# Reading an Interface on a YcfA Family Protein

The target is a YcfA family protein, and the binder is a minibinder.

Target sequence: MPKLPIISGKKAVQTLEKMGFVQSRQTGSHVVLKKLTSEGDIVCVVPLHRELRIGTLSGIIKQAQITANDFIRHL

Starting binder sequence: MDDEEERDESDIRAAERILEALASEGLNEVNAEKINKLYNFIKRYYSDEEGDDLLIHLADFYFAYLDAKEDPDGEEELQEKFRRLVKFLERR

Modelled complex:
Amino acid sequence: MPKLPIISGKKAVQTLEKMGFVQSRQTGSHVVLKKLTSEGDIVCVVPLHRELRIGTLSGIIKQAQITANDFIRHL
Amino acid sequence: MDDEEERDESDIRAAERILEALASEGLNEVNAEKINKLYNFIKRYYSDEEGDDLLIHLADFYFAYLDAKEDPDGEEELQEKFRRLVKFLERR
Repeated sequence: MPKLPIISGKKAVQTLEKMGFVQSRQTGSHVVLKKLTSEGDIVCVVPLHRELRIGTLSGIIKQAQITANDFIRHL
Repeated sequence: MDDEEERDESDIRAAERILEALASEGLNEVNAEKINKLYNFIKRYYSDEEGDDLLIHLADFYFAYLDAKEDPDGEEELQEKFRRLVKFLERR
């Protein structure tokens, strides 16, 4: 498993957008992103921290149903 | 047919069982699958705006759980996020 980088929530949102996710809603502290696929909608939530902890970023990647390698490739 | 009424009760009870499992068993392979199931139920059952609020609470709990595995200082945050999630679901 590749080592996950230390990035912001904003950077994570931008990266997911490059991967086909669209912001569905933003609160002051979170963004909900959705991606329509042939097999259904994928939903993930990104907290807008200045620095995402590794457990949080790993969880975002799992909810997005992508691999860490693909995520890093789109940074 | 009473599918919609049975579905509503089933979804609520499923959410409660998943929350109890997360609190007692942690995020092993079974708990990860249950988190995804809970996400799908919330998205289907609630309106877009209300469902998004529930998903935010669930995500906060899940991320706090993963972070607490990395740092024991995160245990208080994990317990608070869990309480908030359960309370939010219970007012349904």

Every structure and every change in binding discussed here is computed; none has been measured.

## A59T + F63Q

Two helix 3 positions on the binder change together. A59 packs on the target's V45, while F63 packs on P47, T56, G59, I60 and Q63 of the target. What happens when the first becomes a threonine and the second a glutamine?

Result: the variant comes out behind in the prediction, so the starting design remains the current lead. T59 still packs on V45 and adds an H-bond to the target's Q63. The new glutamine at binder position 63 H-bonds to the backbone of V45 but packs only on T56. A polar side chain probably suits this greasy patch less well than phenylalanine, though the pair cannot tell us how much each replacement matters.

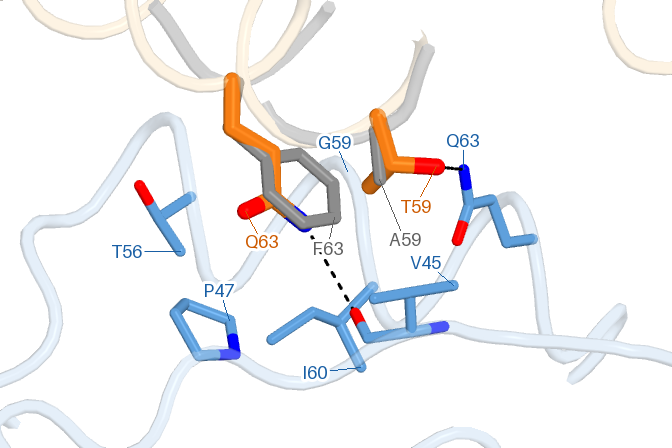
Close-up of F63Q and A59T, with the old side chains in gray, the new ones in orange and the target's V45, P47, T56, G59, I60 and Q63 in blue. Only one of the repeated predictions is pictured each time, with dashes for its possible hydrogen bonds; some don't hold up in repeat predictions, and the text doesn't count them.

## L55V

L55, also on helix 3 of the binder, only grazes the target's V43 and V45. Does a shorter hydrophobic side chain change anything here?

Result: computed binding stays about level, and the current lead is kept. V55 now packs on both valines, and the binder's F63 gains V45, but Y39 no longer packs on the target's Q63 and K43 no longer packs on V43. Valine is smaller yet still hydrophobic, so a near-even trade is a reasonable reading.

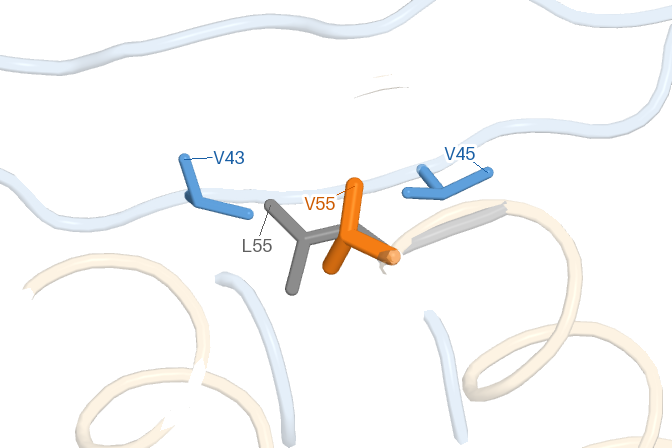
Close-up of L55V with the target's V43 and V45.

## I56D

I56 sits on helix 3 of the binder and packs on the target's H30 and V32. What if this hydrophobic residue becomes an acid?

Result: the modelled interaction gets stronger, and I56D enters the current lead. The pose shifts, and D56 H-bonds to T27 and H30 while packing on both. The contact with V32 is gone, and E49 loses its backbone H-bond to the target's R25. The likely gain is that a charged, polar side chain suits the polar T27 and H30 better than isoleucine does.

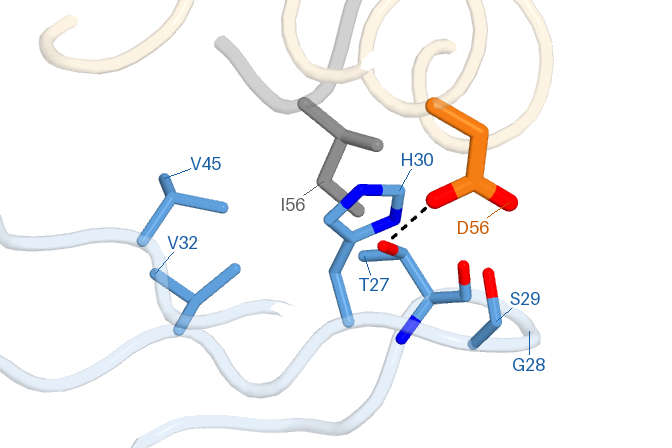
Close-up of I56D with the target's T27, G28, S29, H30, V32 and V45.

## N40Q + R44Y + S47E

Now three replacements go in at once. On helix 2 of the binder, N40 has no steady contact and R44 merely brushes the target's V43. In the loop that follows, S47 lies near R25 and K34 without engaging either firmly. What do a longer amide, an aromatic ring and an acid do at these places?

Result: the variant is predicted to bind more tightly, and all three replacements are carried forward. Y44 packs on V43, E47 forms a salt bridge with K34, and Q40 only skims the target's Q63. Opposite charges meeting at K34 offer a plausible part of the reason, but the three replacements are never separated.

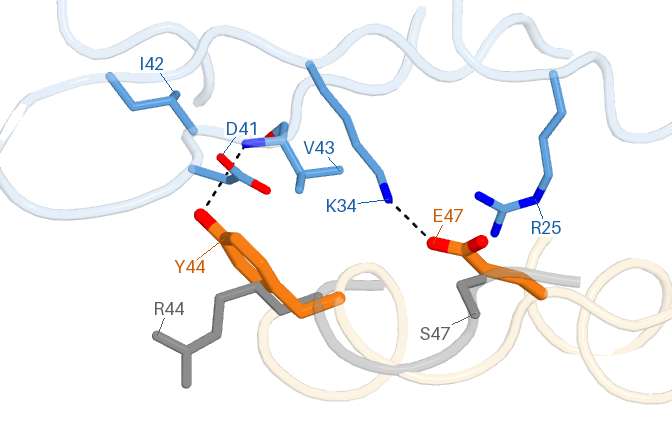
Close-up of S47E and R44Y with the target's R25, K34, D41, I42 and V43.

## D56T

In the current lead, D56 on the binder H-bonds to the target's T27, S29 and H30, and packs on H30. Can threonine, polar but uncharged, do the same work?

Result: computed binding goes down by a large margin, and D56 stays. T56 keeps the H-bond to T27 and the packing on H30, but loses the H-bonds to S29 and H30. The pose shifts too, rearranging contacts made by K43. Polarity alone does not seem to be enough here; the acid's negative charge probably matters.

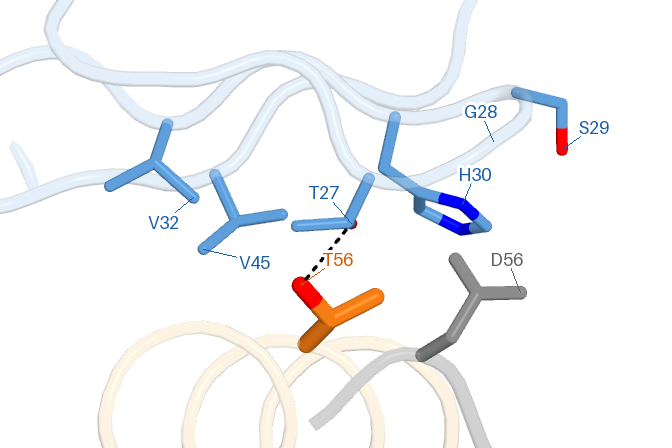
Close-up of D56T with the target's T27, G28, S29, H30, V32 and V45.

## Y39G + K43Q

Both positions lie on helix 2 of the binder. Y39 H-bonds to the target's Q63. K43 H-bonds to Q63 and to the backbone of V43, and packs on V43 and V45. What follows if Y39 gives up its side chain and K43 becomes a neutral amide?

Result: the variant comes out behind, leaving the current lead unchanged. G39 is merely close to the target's Q63. Q43 H-bonds to the backbones of V43 and Q63 and packs on Q63, but no longer packs on the two valines. Glycine has no side chain with which to replace the tyrosine's H-bond, a likely cost, though the two replacements are not tested apart.

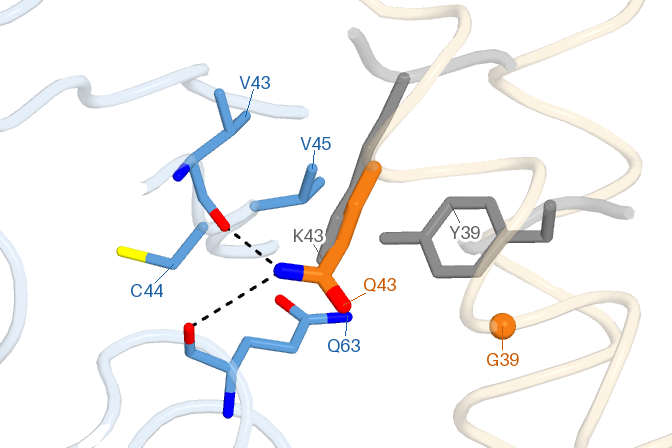
Close-up of K43Q and Y39G with the target's V43, C44, V45 and Q63.

## N36S + F63H

N36, on helix 2 of the binder, has no steady target contact. F63 packs on V45, P47, T56, G59 and I60. How does the interface respond to a serine at the first and a histidine at the second?

Result: this variant is predicted to bind far more weakly, and the current lead holds. S36 still touches nothing steadily, while H63 keeps only P47 and T56. Histidine is smaller and more polar than phenylalanine, which probably leaves the hydrophobic patch less well filled, but the pairing leaves the blame open.

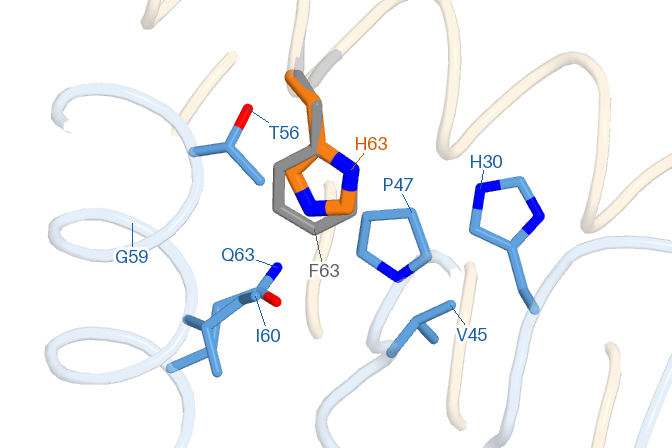
Close-up of F63H with the target's H30, V45, P47, T56, G59, I60 and Q63.

## Y46A + F63H

The same histidine is now paired with a different partner. Y46, in the loop after helix 2, makes a backbone H-bond to the target's R25. Does trimming its side chain alter the picture?

Result: the modelled interaction gets much weaker, and neither replacement is kept. A46 retains the backbone H-bond to R25, as it can without the tyrosine side chain. H63 again packs only on P47 and T56. The contacts point towards position 63, but do not prove it.

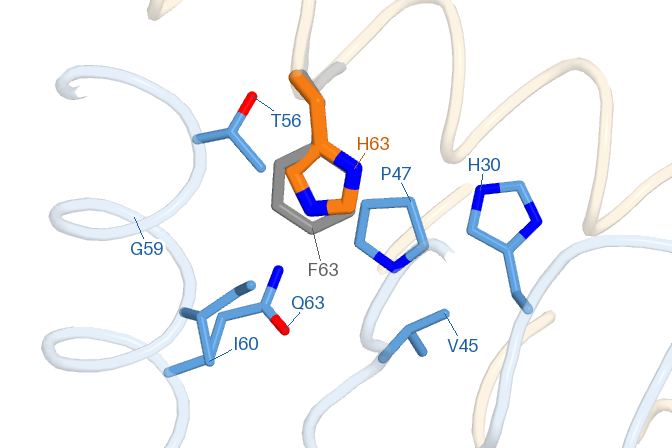
Close-up of F63H with the target's H30, V45, P47, T56, G59, I60 and Q63.

## L55I

L55 on the binder now lies close to the target's R25, T27 and V32 without packing firmly on them. Isoleucine has the same number of carbons, branched differently. Is that an even swap?

Result: no, computed binding falls sharply and L55 stays. Yet I55 packs on all three target residues. Elsewhere, K43 loses its H-bonds to the target's Q63 and the backbone of V43, along with its packing on V45. The changed side-chain shape may be poorly tolerated, but the contacts do not settle why.

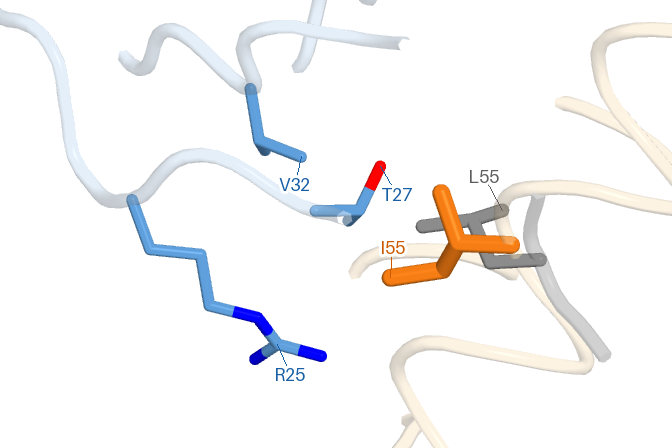
Close-up of L55I with the target's R25, T27 and V32.

## A59T + D67N

A59 now packs on the target's H30. D67, further along helix 3 of the binder, packs on R53, G55 and T56, and H-bonds to T56 and to the backbones of G55 and T56. What if the first gains bulk and the second loses its charge?

Result: the variant lands far behind in the prediction, and the current lead is retained. T59 packs on H30 and V45. N67 keeps its H-bonds but no longer packs on T56, and the binder's L66 and E70 lose G55. Losing a negative charge beside R53 is a plausible cost, but T59 could also be responsible.

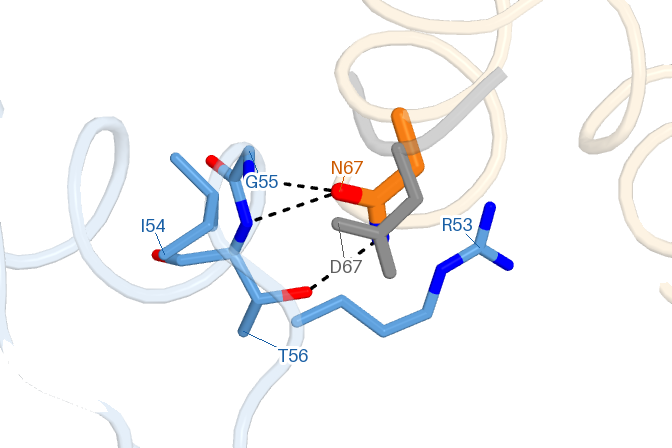
Close-up of D67N with the target's R53, I54, G55 and T56.

## A23L

A23 is on helix 1 of the binder, with no steady target contact. Can a larger hydrophobic residue there affect binding?

Result: the prediction turns against it, and A23 stays. L23 touches nothing on the target either, while Y39 gains packing on V45. The contacts do not explain the loss.

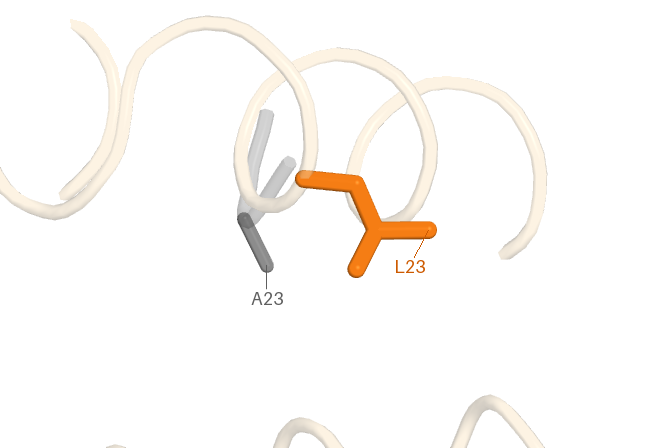
Close-up of A23L, with the old binder laid onto the new pose and no target residue close enough to be drawn.

## A23L + L55I + F63H

Three replacements already seen in other variants are combined: A23 has no steady contact, L55 grazes R25, T27 and V32, and F63 fills its five-residue patch. Do they behave differently together?

Result: the variant is predicted to bind far more weakly, so none is adopted. I55 packs on R25, T27 and V32, and H63 packs on P47 and T56 with an H-bond to the backbone of V45. Y39 and K43 lose H-bonds. Histidine's polarity may again suit the patch poorly, but the shares cannot be divided.

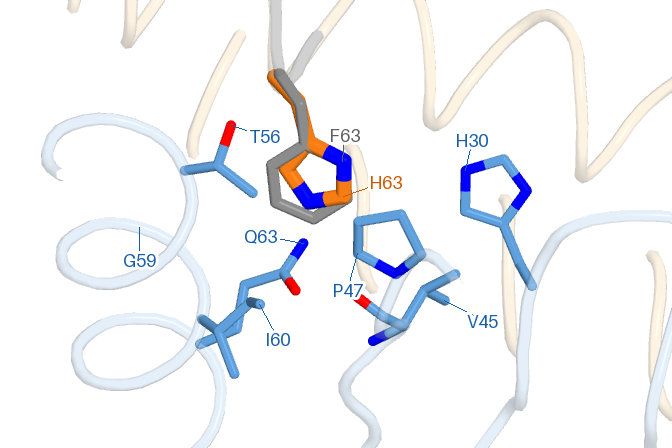
Close-up of F63H with the target's H30, V45, P47, T56, G59, I60 and Q63.

## D48S

D48, in the loop before helix 3 of the binder, has no steady target contact. Does it matter if its charge goes?

Result: the modelled interaction gets weaker, and D48 remains. S48 makes no steady contact either, and Y39 gains V45. Nothing in the contacts accounts for the drop.

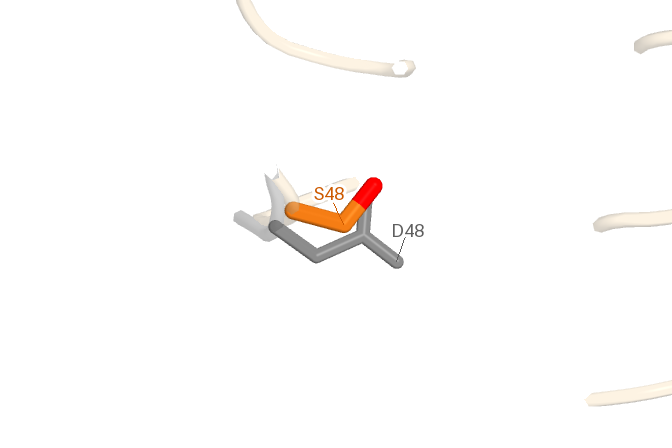
Close-up of D48S, with no target residue close enough to be drawn.

## D67Y + E77W

D67 makes the contacts with R53, G55 and T56 described earlier, and E77 on helix 4 of the binder forms a salt bridge with R53. What happens when two acids give way to two large aromatics?

Result: computed binding drops steeply, and both acids stay. The model finds no reliable placement for this variant, so its new contacts cannot be read. Losing two negative charges near R53, and adding bulk, may both contribute.

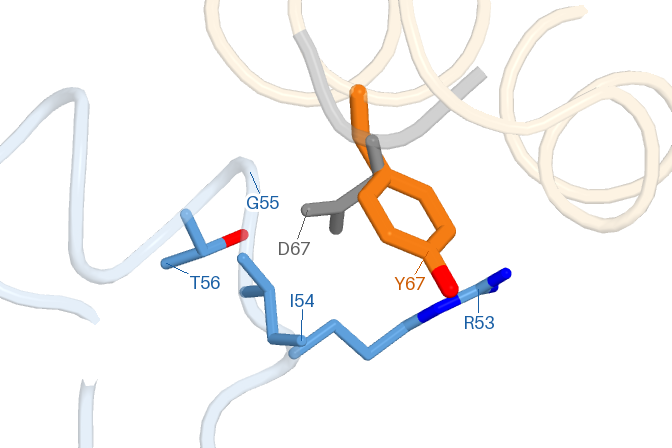
Close-up of D67Y, with the variant laid onto the earlier design's pose and the target's R53, I54, G55 and T56 drawn.

## F63H

Here histidine replaces F63 with no companion. Is this one replacement enough to move the prediction?

Result: yes, the variant comes out far behind, and F63 is kept. H63 holds P47 and T56 but loses V45, G59 and I60. With nothing else changed, the replacement itself carries the loss, probably because histidine is smaller and more polar.

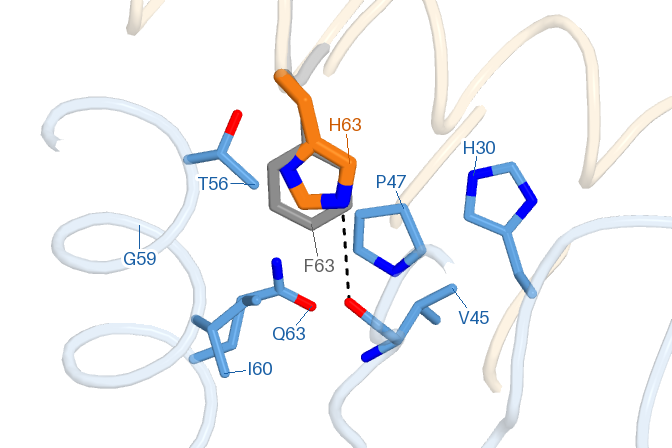
Close-up of F63H with the target's H30, V45, P47, T56, G59, I60 and Q63.

## I12L + L55I + F63H

I12, on helix 1 of the binder, has no steady target contact; L55 and F63 are as before. Does a leucine at position 12 offset the other two?

Result: it does not, and the variant is predicted to bind far more weakly than the current lead, which stands. L12 remains without contact, I55 packs only on T27, and H63 packs on P47 and T56 while H-bonding to the backbone of V45. The poor match of histidine to this patch is a likely contributor.

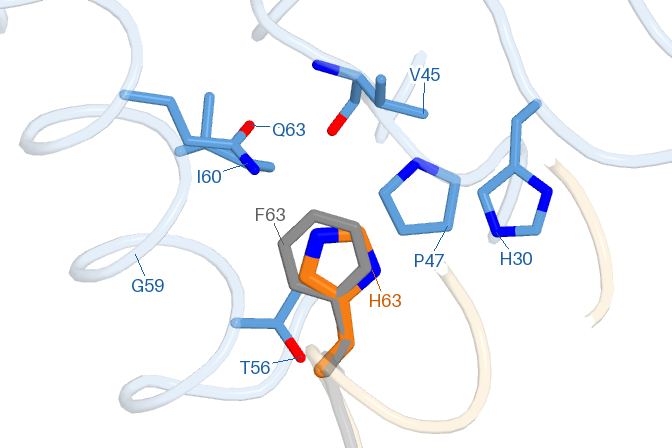
Close-up of F63H with the target's H30, V45, P47, T56, G59, I60 and Q63.

## Y39L + F63Y

Y39 H-bonds to the target's Q63, and F63 packs on its usual five residues. What if the hydroxyl leaves position 39 and one appears at position 63?

Result: the modelled interaction becomes much weaker, and both original residues stay. Y63 keeps all five packing contacts and adds H-bonds to the target's Q63 and the backbone of V45. L39, however, has no steady contact, and the salt bridge from E47 to K34 disappears. Leucine cannot replace the tyrosine's H-bond, a possible cost, but the pair hides which replacement does the harm.

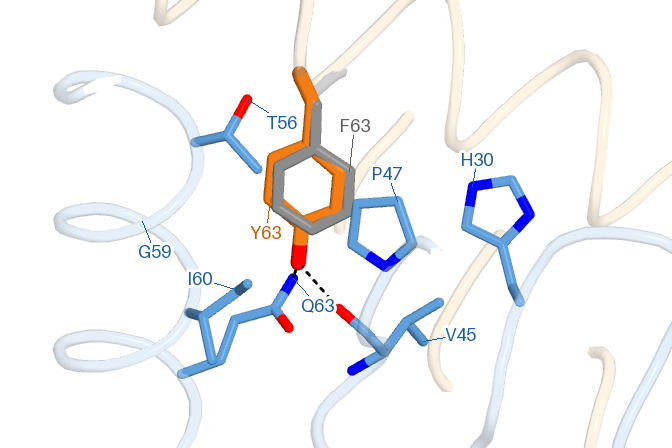
Close-up of F63Y with the target's H30, V45, P47, T56, G59, I60 and Q63.

## K43A + Y46A

K43 H-bonds to the target's Q63 and the backbone of V43, and packs on V43 and V45. Y46 offers a backbone H-bond to R25. What happens when both side chains shrink to alanine?

Result: this variant comes out ahead, and both alanines join the lead. A43 makes a backbone H-bond to R25 and packs on V32; A46 keeps its own backbone H-bond to R25, and I42 adds another. The salt bridge from E47 to K34 is lost, as is F63's packing on V45. Alanine's small size may allow a closer fit around R25, though the two replacements are not separated.

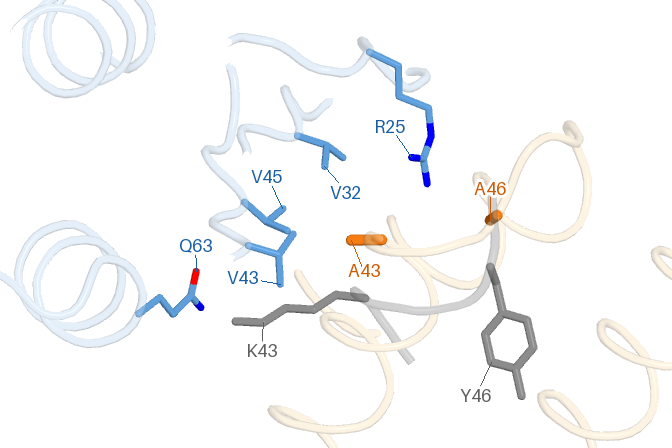
Close-up of K43A and Y46A with the target's R25, V32, V43, V45 and Q63.

## The Final Design

The last lead is the best overall, and is predicted to bind far more tightly than the starting design. It carries I56D, N40Q, R44Y, S47E, K43A and Y46A.

Final binder sequence: MDDEEERDESDIRAAERILEALASEGLNEVNAEKINKLYQFIAYYAEDEEGDDLLDHLADFYFAYLDAKEDPDGEEELQEKFRRLVKFLERR

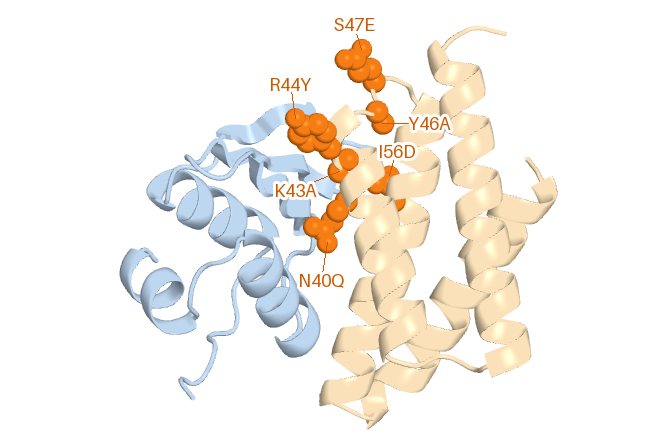
The whole final complex, with the target in pale blue, the binder in pale orange and the side chains that differ from the start as orange spheres.

## What This Target Wants From a Binder

The predictions favor a binder whose helix 3 carries most of the interface. Position 56 wants an acid facing T27, S29 and H30: both isoleucine and threonine fare worse. Position 63 wants phenylalanine against P47, T56 and I60. Histidine fails there even alone; glutamine and tyrosine also lose, but only in company.

Position 67 seems to want its aspartate near R53, G55 and T56, though its replacements were always paired. Small A59 is the safer choice, with the same doubt about threonine. At position 55, keep leucine: valine was level in the starting design, while isoleucine was far worse in a later lead.

On helix 2, alanine at 43 beside R25 and V32 is favored together with A46 in the loop. Q40, Y44 and E47 also earned their place only as a group, and E47's salt bridge is absent from the final model. Replacing Y39 looks risky, but was never tested alone.

Avoid putting polar side chains into the patch around P47 and I60, or removing acids near R53 without good reason. Nor is a residue free to change just because it touches nothing: A23L and D48S both lowered the predicted binding.